# Designing a minibinder against RimM

The target was ribosome maturation factor RimM from Bacilli.

Target sequence: MEKMYNVGKIVNTHGLIGEIRVIATTDFPEERFQVGNTVYLFEKNSKKPEKLIIRSHRKHKNFDLLMFEGLTGIHQVERMKEGVLKIKEAQLTDLEENEFYFHEIIGCTVVTTDGEELGEITEILTPGANDVWVVKGADKKEKLIPYIADVVKDINTNDKKITIEVMEGLLD

Starting binder sequence: QPNFTNIKSPFELVRLLQLLARNPELKQQFLEQARARRAAERAEGGEEEENSDRGLPRVRFQSMTEEERAELEAQQ

Backbone model:
Amino acid sequence: MEKMYNVGKIVNTHGLIGEIRVIATTDFPEERFQVGNTVYLFEKNSKKPEKLIIRSHRKHKNFDLLMFEGLTGIHQVERMKEGVLKIKEAQLTDLEENEFYFHEIIGCTVVTTDGEELGEITEILTPGANDVWVVKGADKKEKLIPYIADVVKDINTNDKKITIEVMEGLLD
Amino acid sequence: QPNFTNIKSPFELVRLLQLLARNPELKQQFLEQARARRAAERAEGGEEEENSDRGLPRVRFQSMTEEERAELEAQQ
């Protein structure tokens, strides 16, 4: 089964013409719920996806109100209450050039511009404005690498290889 | 006991990490605080965070300005 990701939880119906109230669980509700887009309904207690196409989307207080193609009455959508809307992995939003998911970074091997292998990224810490990568090598020491342009020079997630330039004083 | 939360800039972060590299006890305190923060964040996100578009954590990127870089180099 293809991986699927939550984009909303259906909390109730809205009115009589087939609108439903959704609490978005996506950072991109305007993109995900755009008219014409596909979402997959998982009803409460069901593991079987039902393909739906967005017919309308509007904001209402803390909800996104959705209608689906072919479903125009409350009696057709009552069953969706407490269900979950998902999308397939292929529908995920492409990230900006310098944004990566944690799972794309964790496990990468870190090498320096001088050719030294420092180890593998095991953990990402979020102490503030920039993330810090924990790199652990053969010496079992945890090295702290800030994710900034002055340090991180290349990220190749396909090869699981990240190249850094070590600033004076960053490594013991 | 120092507080390692809310690091506001790349310059401040680099200064901190340079200090931690020379001070193993401070480095351990930093790691303990940062790991506790991540554990609390995962507990608040719950099981659904891992399986949602919102729940896929993303790294964040900022660069030092030329002035900050020059100041850091002058302090080295």
């Amino acid at each position: 089964m293809e991986k699927m990701y939550n984009v909303g939880k259906i909390v109730n119906t809205h009115g009589l013409i087939g609108e439903i109230r959704v609490i978005a669980t996506t950072d991109f509700p305007e993109e995900r719920f755009q008219v014409g887009n596909t979402v997959y309904l998982f009803e409460k207690n069901s593991k079987k996806p039902e393909k739906l196409i967005i017919r309308s989307h509007r904001k209402h207080k803390n909800f996104d109100l959705l209608m689906f193609e072919g479903l125009t009455g409350i009696h057709q959508v009552e069953r969706m209450k407490e269900g979950v809307l998902k999308i397939k992995e292929a529908q995920l939003t492409d990230l900006e050039e310098n944004e990566f998911y944690f799972h794309e970074i964790i496990g990468c091997t870190v090498v320096t511009t001088d050719g030294e292998e420092l180890g593998e990224i095991t953990e990402i810490l979020t102490p503030g404005a920039n993330d810090v990568w924990v790199v652990k090598g053969a010496d079992k020491k945890e090295k702290l690498i800030p994710y900034i342009a002055d340090v991180v020079k290349d990220i190749n997630t396909n090869d699981k290889k990240i190249t850094i330039e070590v600033m004076e004083g960053l490594l013991d | 006991q120092p507080n390692f939360t809310n690091i506001k800039s790349p310059f401040e972060l680099v200064r901190l990490l340079q200090l931690l590299a020379r001070n193993p006890e401070l480095k351990q305190q930093f790691l303990e605080q940062a790991r506790a923060r991540r554990a609390a964040e995962r507990a608040e996100g719950g099981e659904e965070e891992e399986n949602s578009d919102r729940g896929l954590p993303r790294v964040r990127f900022q660069s030092m300005t030329e002035e900050e870089r020059a100041e850091l180099e002058a302090q080295q």

All structures and binding effects described here were predicted by computer, and none was measured.

## Design 1

Relative to the starting baseline, changing leucine 13 to methionine, arginine 35 to isoleucine and aspartate 53 to tyrosine gave a poorer predicted binder. Met13, in the first helix, traded the target's Pro146 for Pro127. Ile35, in the second helix, lost the arginine's salt bridges to target Glu123 and Glu142. In the long loop, Tyr53 gave up a salt bridge to target Arg32 and hydrogen bonds to Asn6 and Thr26. Losing charge pairs at two sites was a plausible cause, though no substitution was tested alone.

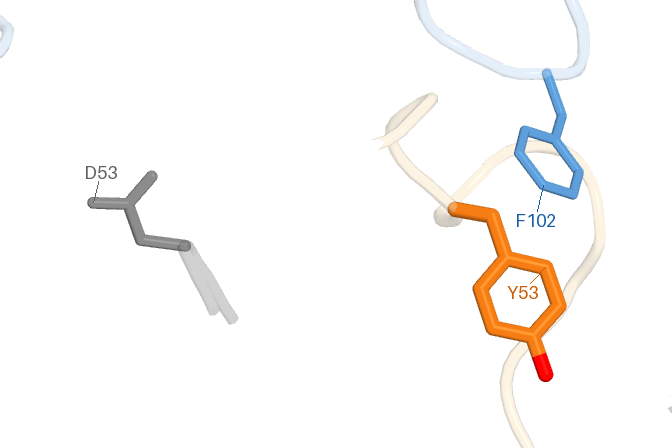
Aspartate 53 to tyrosine near target Phe102, with the old binder overlaid on the new pose; the old side chain is gray, the new one orange and the target blue. Each close-up shows one of several predicted models, with close polar atoms joined by dashes; some don't hold up in repeat predictions, and the text doesn't count them.

## Design 2

When alanine 34 to methionine was applied, predicted binding stayed flat. The longer side chain, in the second helix, kept the contact with target Leu125 and reached Pro127, but binder Arg37 lost its hydrogen bond to that proline's backbone. The two effects may have cancelled, and the alanine stayed.

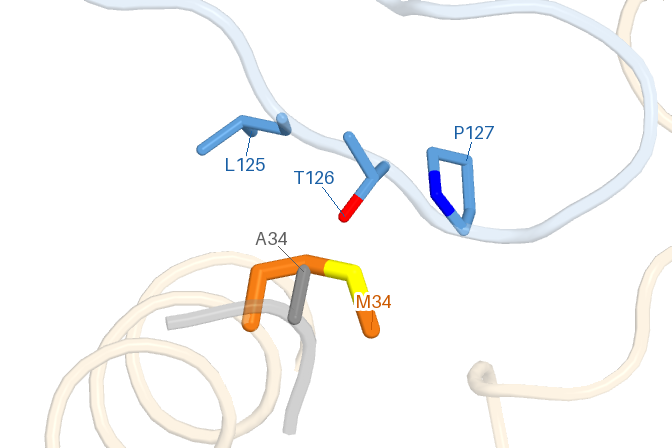
Alanine 34 to methionine, with target Leu125, Thr126 and Pro127.

## Design 3

Phenylalanine 4 to tyrosine and glutamine 18 to leucine together left modelled binding level with the baseline. Either ring at position 4, in the N-terminal loop, only grazed target Pro127. Leu18, in the first helix, still lay against target Gly169 and Leu170 but could not hydrogen-bond to the Glu168 backbone. That bond seemed dispensable here, and neither substitution was kept.

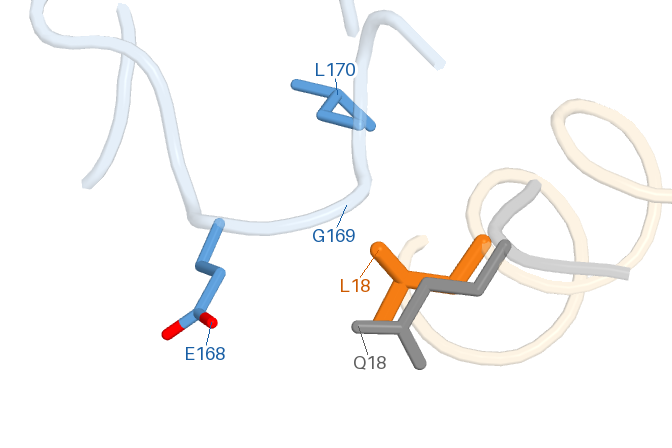
Glutamine 18 to leucine beside target Glu168, Gly169 and Leu170, with the old binder overlaid on the new pose.

## Design 4

The main point about leucine 56 to glutamine with phenylalanine 61 to lysine was that the pair left the predicted interaction essentially unchanged. Both were loop positions flanking the binder's short strand. Gln56 covered target Tyr5 and Tyr101 as leucine had. Lys61 retained the ring's contacts with target Asn98, Tyr147, Ile148 and Ala149, adding hydrogen bonds to the backbones of Asn98 and Val152. Neither site appeared to require a hydrophobic residue, and the baseline stood.

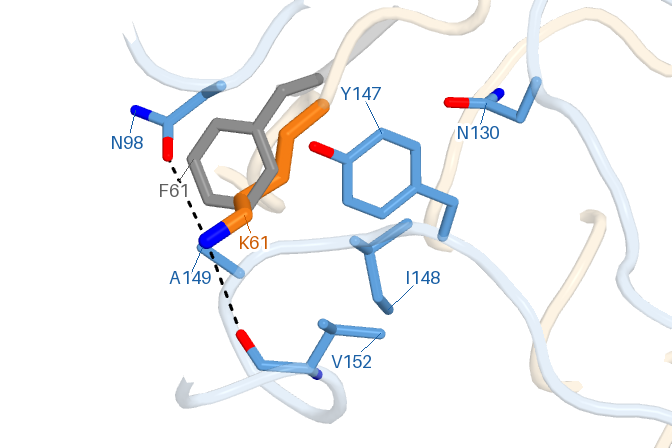
Phenylalanine 61 to lysine, with target Asn98, Asn130, Tyr147, Ile148, Ala149 and Val152.

## Design 5

With alanine 21 to glutamine, the modelled complex seemed just as tightly bound. The alanine, in the first helix, had hardly reached the target's C-terminal tail, whereas glutamine rested on Leu170 and Leu171. Extra contact with a possibly mobile tail may have been worth little, and the substitution was not adopted here.

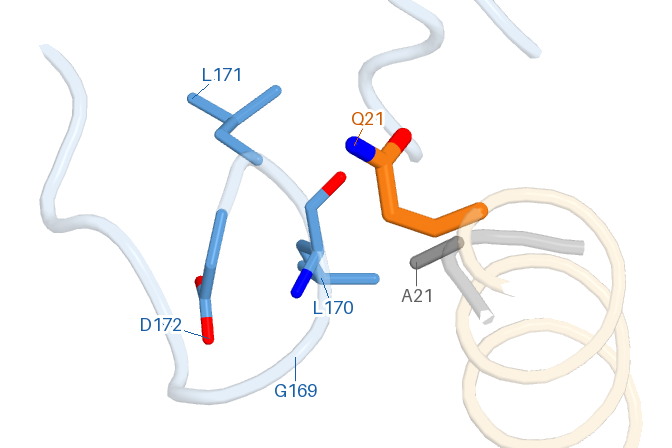
Alanine 21 to glutamine beside target Gly169, Leu170, Leu171 and Asp172.

## Design 6

Compared with the baseline, arginine 58 to tyrosine made an equivalent predicted binder. This strand residue still lay across target Leu95 and Tyr101, and now touched Glu99 too. An aromatic ring could apparently stand in for arginine's long stem, but offered no advantage, so Arg58 remained.

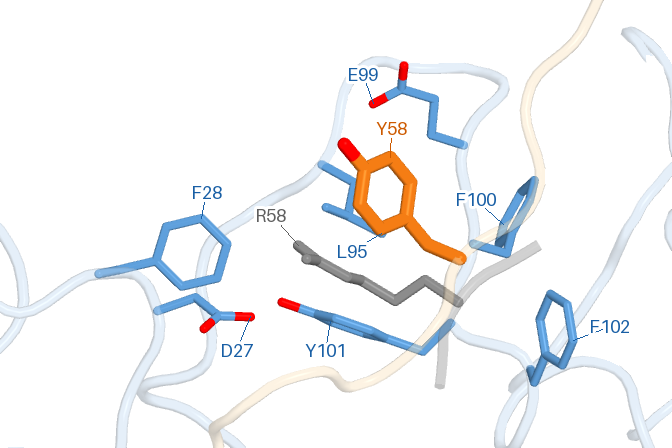
Arginine 58 to tyrosine, with surrounding target residues including Leu95, Glu99 and Tyr101.

## Design 7

When glutamine 18 to arginine, alanine 21 to glutamine and phenylalanine 61 to alanine were applied together, predicted binding went up. Arg18 kept the hydrogen bond to the target's Glu168 backbone, and Gln21 again met Leu170 and Leu171. Ala61 lost target Asn98 but stayed against Tyr147, Ile148 and Ala149. Further along the binder, Met64 gained a backbone hydrogen bond to target Asp150, and Gln76 reached Glu168.

Arginine may have suited the acidic tail, or removing the ring may have let the loop settle. Gln21 alone had been neutral, which pointed to the other two substitutions or the combination. All three entered the baseline.

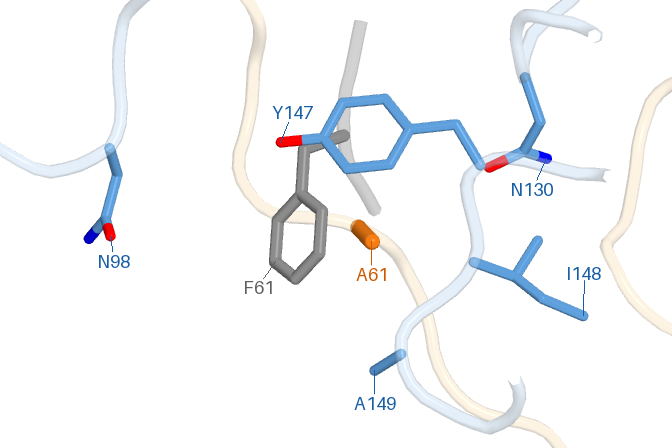
Phenylalanine 61 to alanine, with target Asn98, Asn130, Tyr147, Ile148 and Ala149.

## Design 8

Glycine 55 to serine left computed binding flat against the new baseline. The glycine, in the long loop, had skimmed target Asp27, and the serine merely skimmed Phe102. The hydroxyl found no steady partner on the target, and glycine was retained.

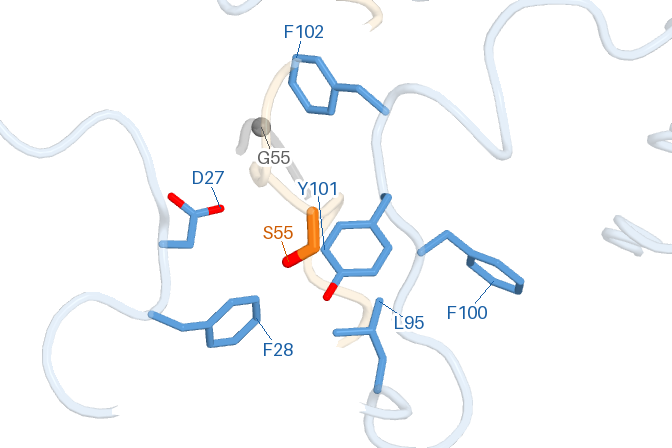
Glycine 55 to serine near target Asp27, Phe28, Tyr101 and Phe102, with the old binder overlaid on the new pose.

## Design 9

What mattered about leucine 56 to proline with glutamine 62 to glycine was that they strengthened the predicted interaction. Their own contacts did not explain it: position 56 lost its packing against target Tyr101, and position 62 its backbone hydrogen bond to Ala149. Between them, however, binder Arg58 gained a backbone bond to target Phe100 and contact with Ile105, while Arg60 met Tyr147. Backbone bonds from binder Asn6, Ile7 and Asn51 were lost.

Proline restricts a backbone and glycine frees it, so the pair may have acted by reseating the intervening strand. Both were carried forward.

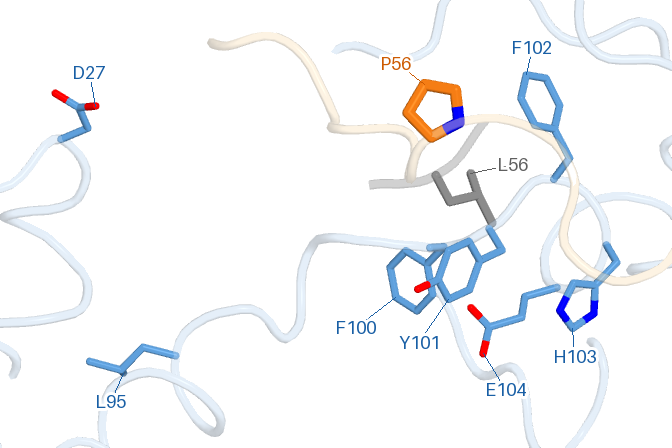
Leucine 56 to proline, with nearby target residues including Tyr101, Phe102 and His103.

## Design 10

With lysine 27 to histidine, glutamine 28 to serine and glutamine 76 to histidine, the complex seemed about as tightly bound in the prediction. In the second helix, His27 preserved the hydrogen bond to the target's Glu142 backbone and the contact with Leu144, while Ser28 lost only a glancing touch on Glu142. His76, at the binder's C-terminus, added a hydrogen bond to target Glu168. These looked like tolerant peripheral sites, and none of the substitutions was kept.

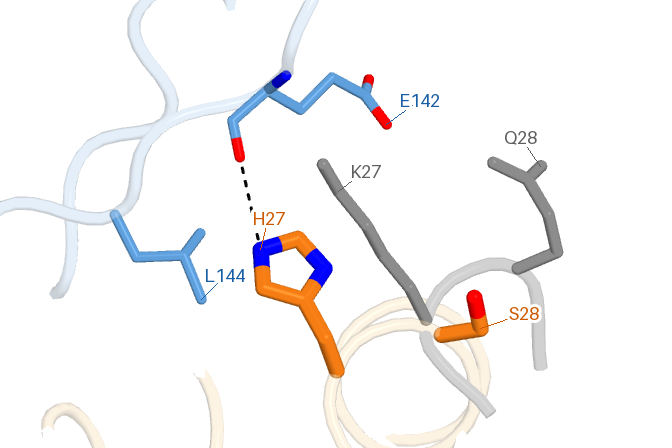
Lysine 27 to histidine and glutamine 28 to serine, with target Glu142 and Leu144.

## Design 11

Relative to the baseline, glycine 62 to serine yielded a comparable predicted binder. Both residues only brushed target Ala149 and Asp150, although neighbouring binder Ala61 lost contact with target Asn130. Glycine's special flexibility therefore seemed unnecessary, but with nothing gained it stayed.

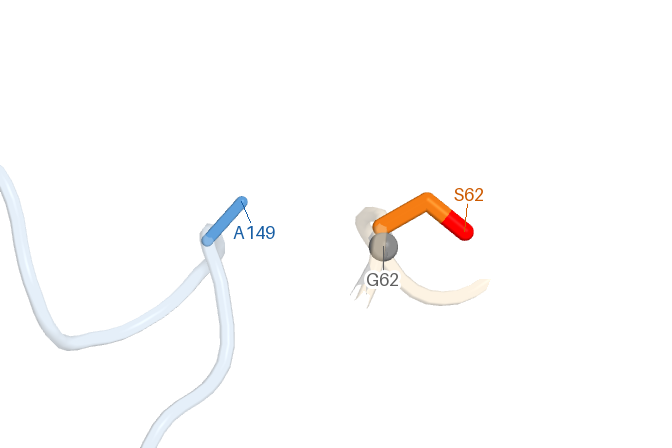
Glycine 62 to serine beside target Ala149, with the old binder overlaid on the new pose.

## Design 12

Once leucine 31 to phenylalanine and alanine 34 to lysine were introduced, predicted binding fell sharply. Both lay in the second helix. Phe31 pressed against target Leu125, Val134, Glu142 and Leu144, which leucine had scarcely touched, and Lys34 left Leu125 for Pro127. Further along that helix, Arg35, Arg38 and Glu41 lost contacts with target Glu123, Phe102 and Thr126, respectively.

The ring may have wedged the helix out of position, or the lysine's charge may have suited this nonpolar patch poorly. Length alone at position 34 was an unlikely cause, since methionine had been tolerated. The pair was discarded.

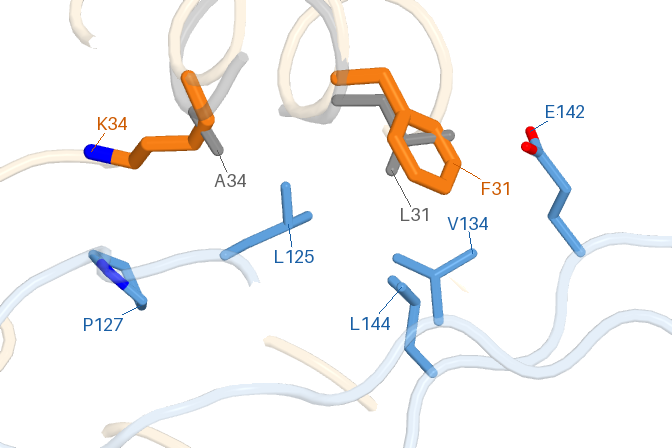
Leucine 31 to phenylalanine and alanine 34 to lysine, with target Leu125, Pro127, Val134, Glu142 and Leu144.

## Design 13

Arginine 38 to phenylalanine brought predicted binding below the baseline. The arginine had stretched from the second helix to target Phe102, whereas the ring made no lasting contact, and binder Glu41 also lost its hydrogen bond to target Thr126. Reach and flexibility probably mattered more here than hydrophobicity, and Arg38 was kept.

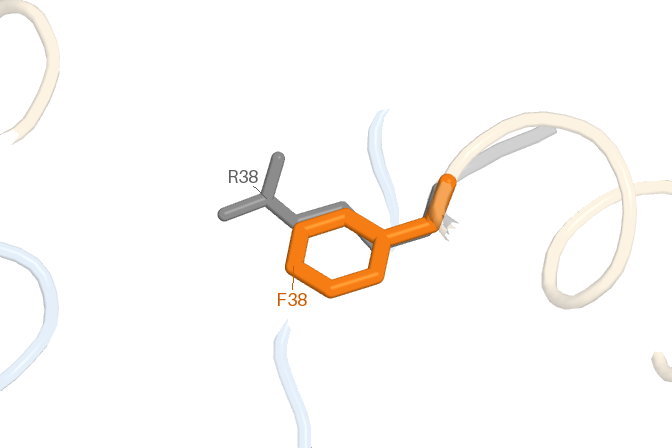
Arginine 38 to phenylalanine, with the old binder overlaid on the new pose and no target residue close enough to draw.

## Design 14

The upshot of leucine 17 to phenylalanine, glutamate 41 to arginine and alanine 61 to glycine was a weaker predicted interaction. Phe17, in the first helix, added target Val132, Ile145 and Leu170 to the leucine's partners, Leu144 and Pro146. Arg41, in the second helix, lost the hydrogen bond to target Thr126. Gly61 kept its backbone bonds but no longer packed against target Asn130 and Ile148.

Those losses may have outweighed the larger ring's contacts, or the ring itself may have crowded the site. The effects could not be separated, and the baseline was unchanged.

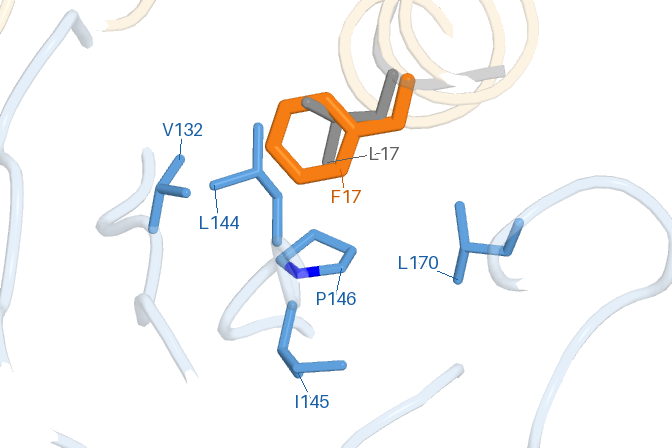
Leucine 17 to phenylalanine, with target Val132, Leu144, Ile145, Pro146 and Leu170.

## Design 15

With glutamine 21 to serine, glycine 62 to glutamine and serine 63 to glycine, the modelled complex looked no tighter or looser. Ser21 exchanged a hydrogen bond to the target's Leu171 backbone for one to Gly169, and contacted Asp172 instead of the two leucines. Loop positions 62 and 63 remained marginal, near target Ala149. Restoring Gln62 without evident cost hinted that Pro56 had mattered more in design 9, though the accompanying substitutions left this uncertain. None was adopted.

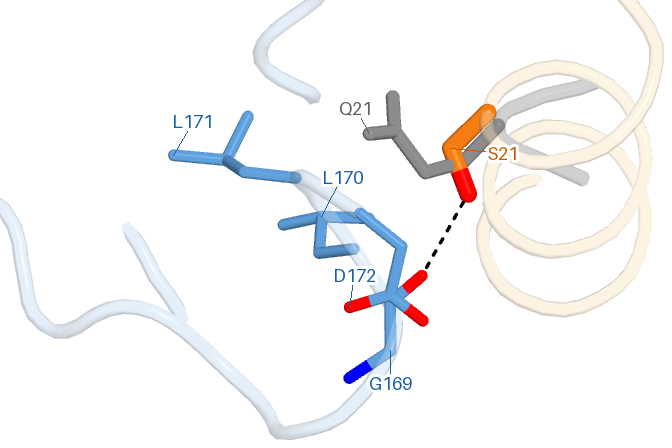
Glutamine 21 to serine beside target Gly169, Leu170, Leu171 and Asp172, with the old binder overlaid on the new pose.

## Design 16

Against the baseline, valine 59 to threonine made a better predicted binder. This strand valine had been well seated in the starting design, but by now only grazed target Asn98, Glu99 and Tyr147. Threonine packed among target Phe100, Phe102, Ile124 and Tyr147 and hydrogen-bonded to Asp131 and Trp133. Position 59 also took back the backbone bond to Phe100 from binder Arg58, suggesting a shift in strand register.

Threonine has nearly valine's shape, with a hydroxyl replacing one methyl, so it could plausibly fill this largely hydrophobic pocket while satisfying its polar groups. This single substitution joined the baseline.

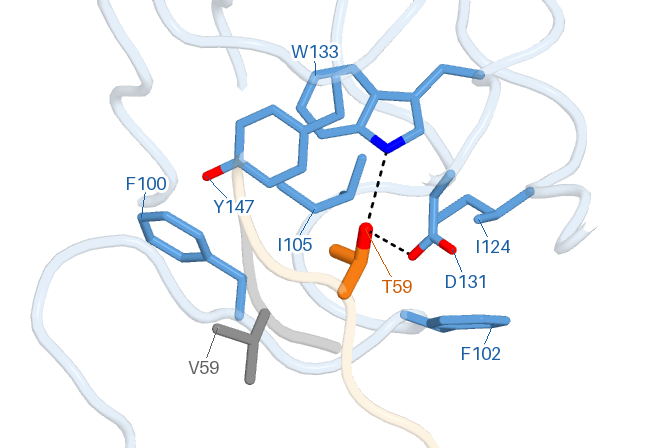
Valine 59 to threonine, with target Phe100, Phe102, Ile105, Ile124, Asp131, Trp133 and Tyr147.

## Design 17

When glutamate 48 to lysine was applied, predicted binding held steady. Neither side chain at this loop position made stable contact with the target, which probably explained why reversing the charge mattered so little. The glutamate stayed.

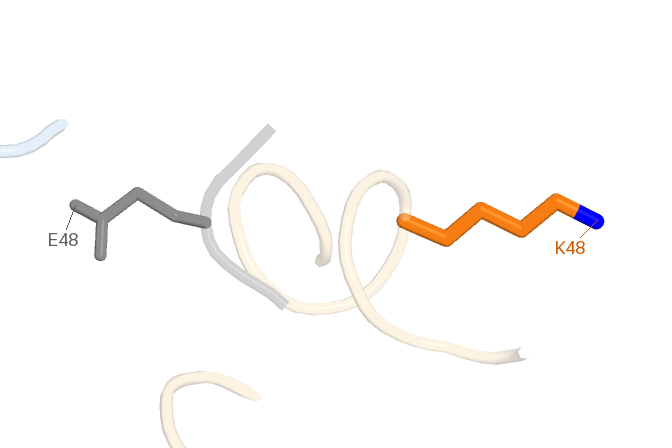
Glutamate 48 to lysine, with the old binder overlaid on the new pose and no target residue close enough to draw.

## The final binder and what RimM favored

Design 16 was the best overall, predicted to bind far better than the start and with a confidently modelled interface. It carried Arg18, Gln21, Pro56, Thr59, Ala61 and Gly62.

Final binder sequence: QPNFTNIKSPFELVRLLRLLQRNPELKQQFLEQARARRAAERAEGGEEEENSDRGPPRTRAGSMTEEERAELEAQQ

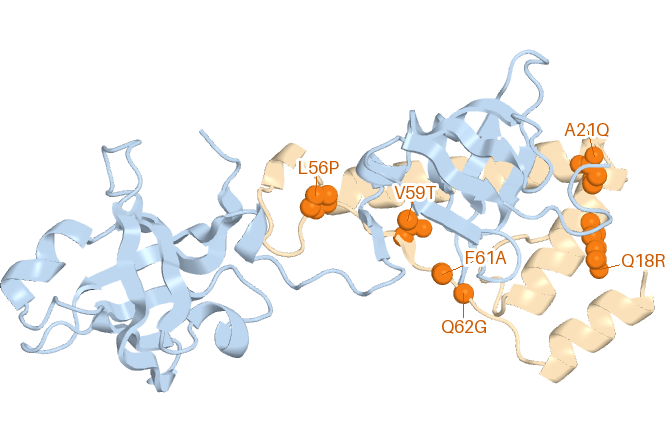
The final complex, with the target pale blue, the binder pale orange and side chains that differ from the start as orange spheres.

The predictions favored a short binder strand paired with the target backbone around Phe100 and Phe102. The clearest preference was for threonine at binder position 59, combining compact packing with hydrogen bonds to target Asp131 and Trp133. Pro56 and Ala61 flanked that strand well, although each arrived alongside other substitutions.

On the helices, the favored design set nonpolar Leu13, Leu17, Phe30 and Ala34 against the target surface formed by Leu125, Pro127, Val132, Leu144 and Pro146. Around this core, it kept the long Arg38 reaching target Phe102 and Glu41 bonded to target Thr126. Binder Arg35 paired with target Glu123 and Glu142, and binder Asp53 with target Arg32. Arg18 and Gln21 met the target's tail, where several side chains were tolerated.

The predictions argued against phenylalanine at binder position 38 and, less specifically, against combinations that removed those polar links, put a ring at position 17, or paired Phe31 with Lys34. Touching more target residues was not enough by itself, and varying marginal binder positions such as 4, 28, 48, 55 and 63 brought no predicted gain.